Interviewer: The target is an anti-sigma factor antagonist from Micromonospora: MIPIPTWQHHVRVEHDRSVLTLSGEIDVNAAARLLDLLTATINTAELVEVDVHAVEFIDSTVISALITARNTATAVGRRLVLVNATGRVRRILQITGVLDSLLPGSS

The starting antibody Fv, numbered sequentially along each chain, is: VH: QVQLVQSGAEVKKPGSSVKVSCKASGGTFNNYVIHWVRQAPGQGLEWIGFIYPILGVTNYNQKFKGRATITADKSTSTAYMELSSLRSEDTAVYYCARTDISSADYLDYWGQGTLVTVSS VL: QIQLTQSPSSLSASVGDRVTITCSASSSVEGLYWYQQKPGKAPKAWIYYASKLASGVPSRFSGSGSGTDYTLTISSLQPEDFATYYCQQSDSTSLTFGGGTKVEIK

Predicted starting complex, target first:
């Protein structure tokens, strides 16, 4: 039996940035794998853009992974930002107060 | 059976502080955003601020910045709101309310309210 | 900060009447919510995402709107519907309530 994954990712590495595209429903079951993926992607470019336009669900463990990864990037002189947060995902990030810390232009 | 249970009514003098507690049960506190909302007698609802306890993120209505402090203790699933430099116009029922980010982004459960009376 | 203006501030109506309450935002919002409050009680979530009924809310209630203009409608008012209704938004860094609409018996 092969379980159907609830989420997927794709990484495109460019000269000065990497774009990590996430899709589907990302919850506590994915948090450790997501954090590993984010951390590995930080090593590929000075700027990591995490594109969440196709993400349908996130929870507190996913939010914690994103903040941890953003802090990890900052600690090594790199940047990790979210792009294309819309709908439910954007609202969750806004109502938890973390959206601004993940947007481009944050420090 | 989600519940938010608040501390009891308080009578305070002008210039003092009050700290109201809000204990959550019946759900996953790590997913909660706890809001504080007050209602003066005969008046509407006024948002004070929130805390996202898992990350300690707070945000305040500008009107209360400098006077309100919202905190949480994850180990007891309890949020607190402290209001300092009390005035008579701070007399109100103070509510806590939650958002569970895993299910909804609105205030789906409210505490019973805590009456704070500020009088000399 | 987005301001919400509710209209009317109060109304008197009879059982069976159709009642419409409006909520206007000072700028476009993505989510608008309605709460019912009876005297001495905490508010209850009533309508979310402008049009969806919270659990246990009778089907005579409906919500509509987008952008800046939203309505709550009661198709046939019942005795248990006499209450104050508040709109609320959370698309900004702050949460804002409307001033409330008190629905009273005529």

Designer: Every structure and outcome here is computed, and none is confirmed by experiment.

Interviewer: What do heavy A104->G and D105->E do?

Designer: They are predicted to be harmless but no help, so the start remains the incumbent. Heavy E105 keeps the aspartate's salt bridge to target R91 and also reaches target I95, while heavy 104 only grazes the target either way. Heavy N31 loses a hydrogen bond to target S60.

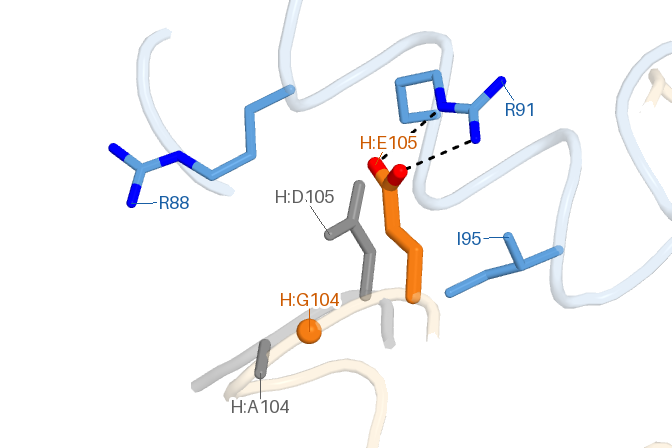
Heavy A104->G and D105->E near target R88, R91 and I95, with old side chains gray, new ones orange and target residues blue. The close-ups each come from a single predicted structure, whose polar contacts are dashed; the text counts only contacts that most of the models share.

Interviewer: And heavy F50->V?

Designer: Computed binding goes down sharply. The phenylalanine lies against target I95, T96 and G97. Valine is probably too short to cover that patch, though the candidate has no reliable pose to inspect.

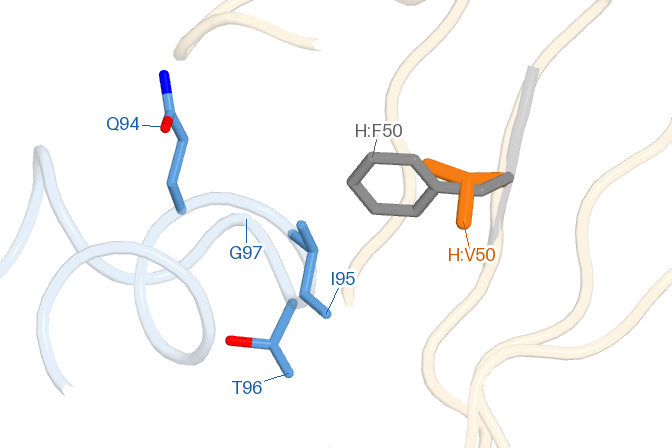
Heavy F50->V overlaid on the incumbent's pose, beside target I95, T96 and G97.

Interviewer: How about heavy I101->N with light S90->G?

Designer: The calculation strongly disfavors the pair. Heavy I101 nestles among target D59, S60, I92 and T96, whereas light S90 only brushes target Q94. Losing the hydrophobic isoleucine seems the likelier cause, but the mutations come together and the new placement is uncertain.

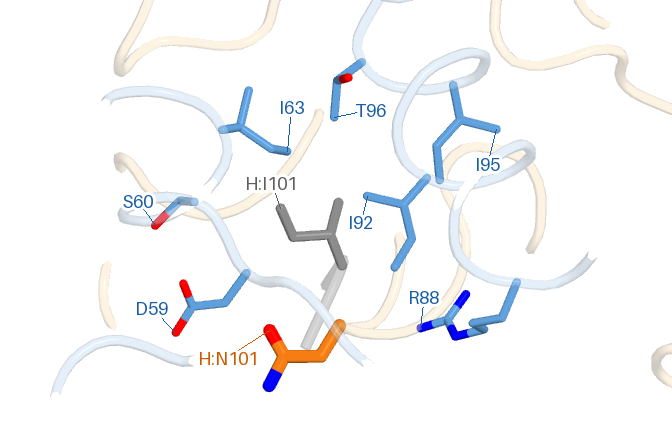
Heavy I101->N overlaid on the incumbent's pose, among target D59, S60, I92 and T96.

Interviewer: What comes of heavy N31->P and light S92->R?

Designer: They are predicted to be very harmful, and no convincing pose emerges. Heavy N31 hydrogen-bonds to target S60, and the backbone of light S92 to target Q94. Proline lacks asparagine's polar amide, and arginine may crowd its neighbors, so either could be responsible.

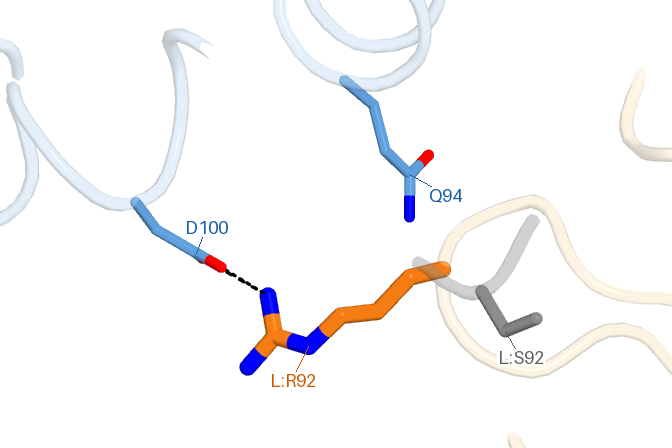
Light S92->R with target Q94 and D100.

Interviewer: And heavy S102->M?

Designer: Computed binding goes up sharply, making this the incumbent. In CDR-H3, serine merely skims target F57 and R88, while methionine rests against target loop residues F57 and D59. Its long, flexible side chain plausibly suits the aromatic ring. Elsewhere, heavy L55 meets target S64 and heavy I101 meets target I95, although heavy N31 loses its hydrogen bonds to target S60.

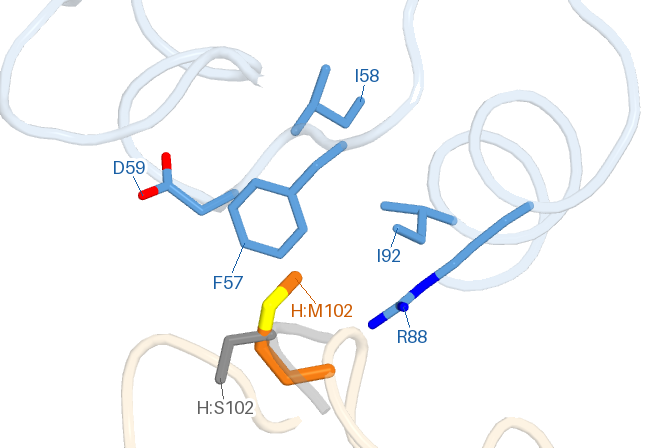
Heavy S102->M with target F57, D59 and R88.

Interviewer: What about heavy I101->F and D105->E, plus light E30->K?

Designer: That combination is computed to be unfavorable. Heavy F101 adds contact with target I63 and T96, and heavy E105 keeps the salt bridge, but target R91 loses hydrogen bonds from light Y33, light S90 and the heavy 105 backbone. Light K30 makes no lasting contact. The disturbance around R91 may outweigh the extra packing.

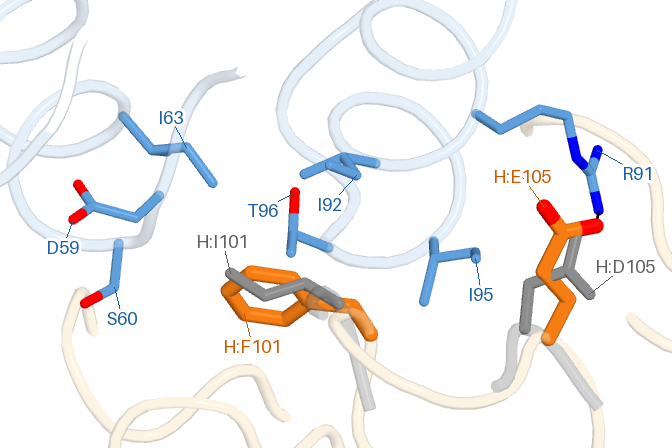
Heavy I101->F and D105->E with target I63, R91, I95 and T96.

Interviewer: How do heavy V33->Y, heavy F50->Y and light Y33->A fare?

Designer: They are predicted to destabilize the complex greatly, leaving no dependable pose. Heavy V33 and F50 both touch target T96, where tyrosines might not fit, and alanine cannot supply light Y33's hydrogen bond to target R91. The blame cannot be apportioned.

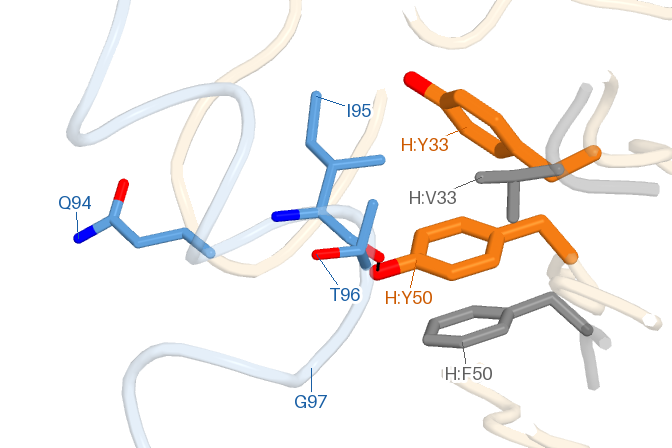
Heavy V33->Y and F50->Y beside target I95, T96 and G97.

Interviewer: And heavy M102->G with light Y33->W?

Designer: Computed binding goes down. Glycine gives up the methionine's packing against target F57 and D59. Tryptophan leans on target R91 but lacks the tyrosine's hydrogen bond to it. Either loss could matter.

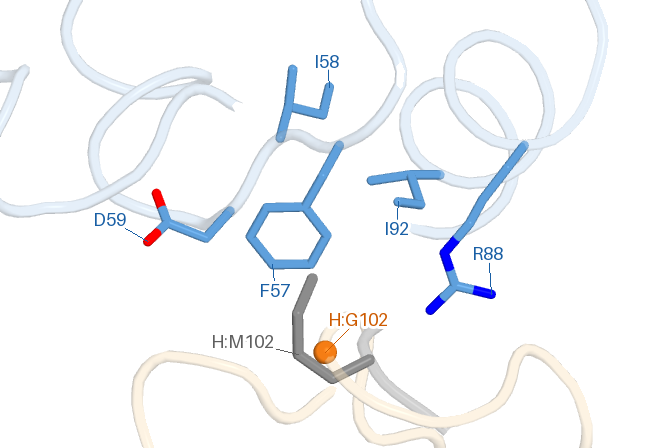
Heavy M102->G with target F57, D59 and R88.

Interviewer: What does heavy D105->W do?

Designer: It is strongly disfavored by the calculation. Tryptophan still touches target R91 and I95, but the salt bridge and backbone hydrogen bond to R91 disappear, and the binder sits differently. Since glutamate is tolerated in the first candidate, negative charge probably matters here, though bulk may contribute.

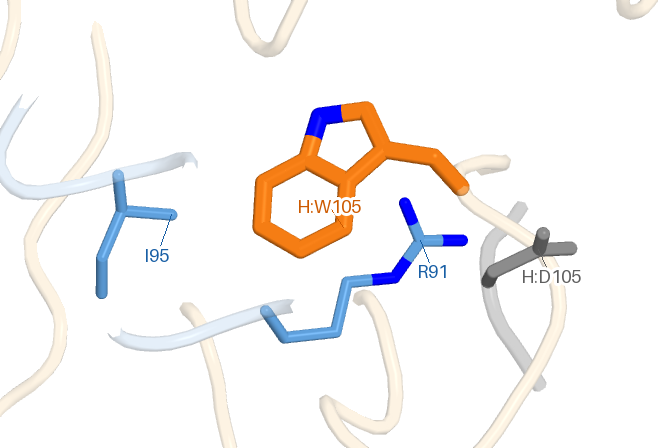
Heavy D105->W beside target R91 and I95, with the earlier binder overlaid on the candidate's pose.

Interviewer: And heavy F50->W?

Designer: The mutation is predicted to be very harmful. Tryptophan touches target T96 and G97 just as phenylalanine does, so local contacts don't explain it. Among shifts elsewhere, heavy I54 and L55 lose contact with target S60 and S64, suggesting that the larger ring displaces CDR-H2.

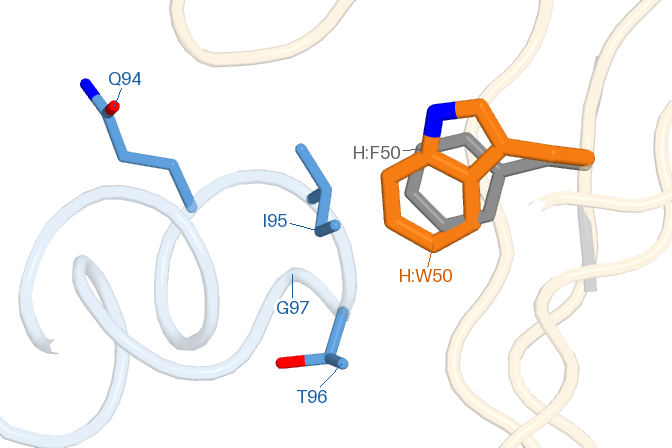
Heavy F50->W beside target I95, T96 and G97.

Interviewer: What happens with heavy L55->R?

Designer: Computed binding falls steeply. Leucine rests against S64 on a target helix. A long, charged arginine may be hard to accommodate there, but without a trustworthy pose that remains an inference.

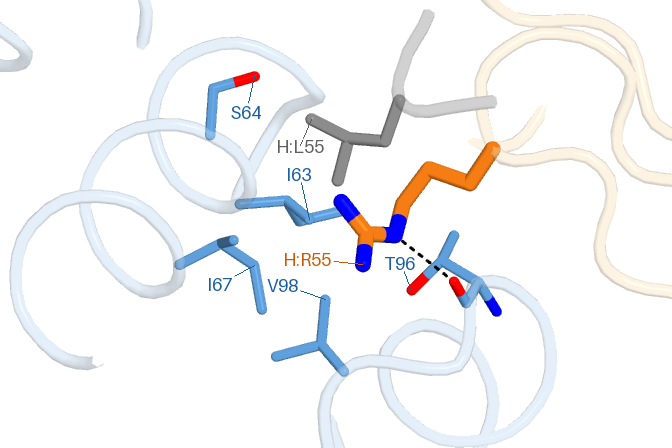
Heavy L55->R near target I63, S64 and I67.

Interviewer: How about heavy Y52->F with light G31->Y?

Designer: The pair is predicted to be helpful and joins heavy M102 in the incumbent. Without its hydroxyl, the ring at heavy 52 still meets target I63 and T96 and now touches S60. Light Y31 lies against target R91, where glycine offers no steady contact. Heavy N30 and N31 also gain hydrogen bonds to target S60. Either mutation, or both, could supply the benefit.

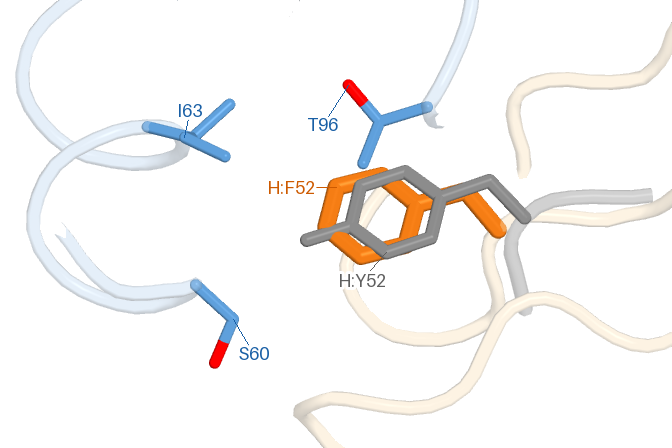
Heavy Y52->F with target S60, I63 and T96.

Interviewer: And heavy V33->I, F50->L and I101->V?

Designer: Together they are computed to be highly unfavorable. Heavy I33 stays on target T96, heavy L50 trades target G97 for I95, and heavy V101 keeps target D59 and I92 but loses S60 and I95. Shrinking the side chains at heavy 50 and 101 probably loosens the fit.

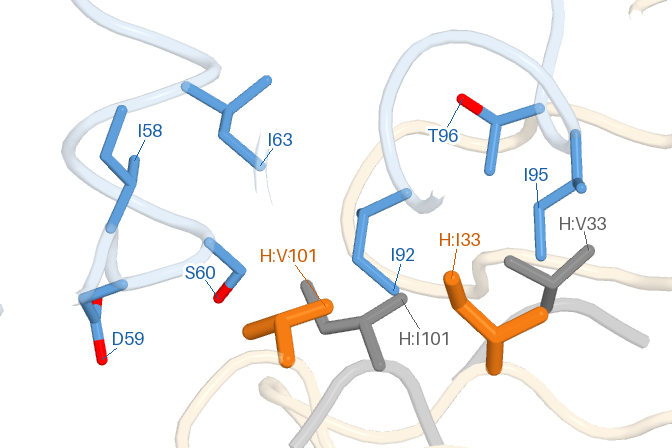
Heavy I101->V and V33->I with target D59, S60, I92, I95 and T96.

Interviewer: What of heavy V33->L, T99->V and M102->S?

Designer: The calculation favors this candidate, and it becomes the incumbent. Heavy L33 reaches target I95 as well as T96, while heavy 99 only grazes I95 before and after. Heavy S102 keeps contact with target F57 but loses the packing against D59 and a backbone hydrogen bond to R88. Leucine's reach may compensate, though nothing isolates it. Given methionine's earlier benefit, this does not show that serine is preferable.

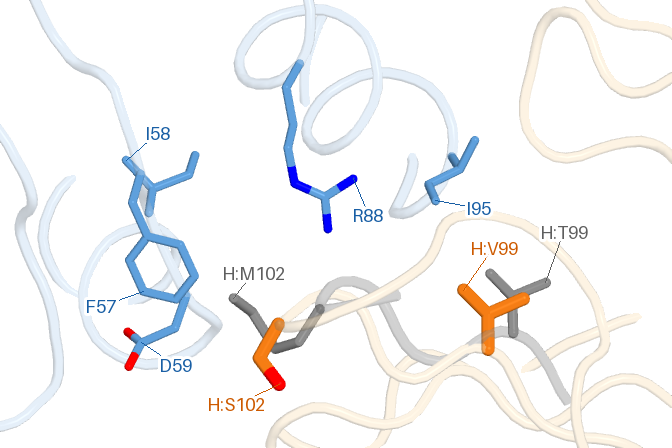
Heavy M102->S and T99->V with target F57, D59, R88 and I95.

Interviewer: And heavy I54->A with S103->D?

Designer: Computed binding is essentially unchanged, so the incumbent stays. Alanine retains little of the isoleucine's contact with target S60, and heavy 103 hardly reaches target R88 as either serine or aspartate. Both positions seem tolerant, unless their effects cancel.

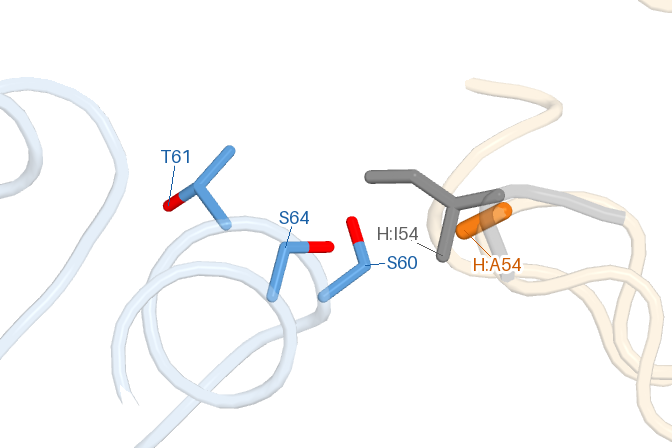
Heavy I54->A near target S60, T61 and S64.

Interviewer: Which design comes out best overall?

Designer: The one carrying heavy V33->L, Y52->F and T99->V with light G31->Y, and with heavy 102 back to serine. Its predicted binding is far better than the start's: VH: QVQLVQSGAEVKKPGSSVKVSCKASGGTFNNYLIHWVRQAPGQGLEWIGFIFPILGVTNYNQKFKGRATITADKSTSTAYMELSSLRSEDTAVYYCARVDISSADYLDYWGQGTLVTVSS VL: QIQLTQSPSSLSASVGDRVTITCSASSSVEYLYWYQQKPGKAPKAWIYYASKLASGVPSRFSGSGSGTDYTLTISSLQPEDFATYYCQQSDSTSLTFGGGTKVEIK

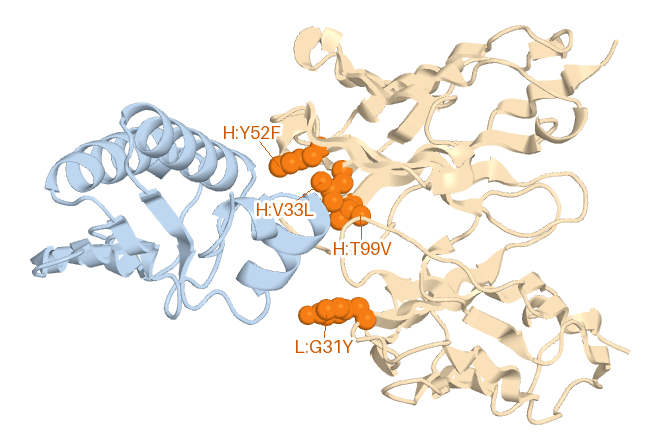
The final complex, with the target pale blue, the binder pale orange and side chains that differ from the start as orange spheres.

Interviewer: What does this target want from a binder?

Designer: The predictions favor closely fitted hydrophobic side chains over target I63, I92, I95 and T96, supplied by heavy L33, F50, F52 and I101. Heavy 50 appears to need phenylalanine's size, since valine and tryptophan are each strongly disfavored. Every candidate replacing heavy I101 also fares worse, though always alongside other mutations.

Around target R91, they favor an acid at heavy 105, hydrogen bonds from light Y33 and S90, and possibly the ring of light Y31. Along the helix bearing target S60 and S64, heavy N30 and N31 provide hydrogen bonds and heavy L55 provides packing. Methionine at heavy 102, facing target F57, is predicted to help as a single mutation but is not essential.

The calculations argue against arginine at heavy 55, tryptophan at heavy 105, and combinations that strip target R91 of its polar partners. More contact alone is no assurance of better predicted binding.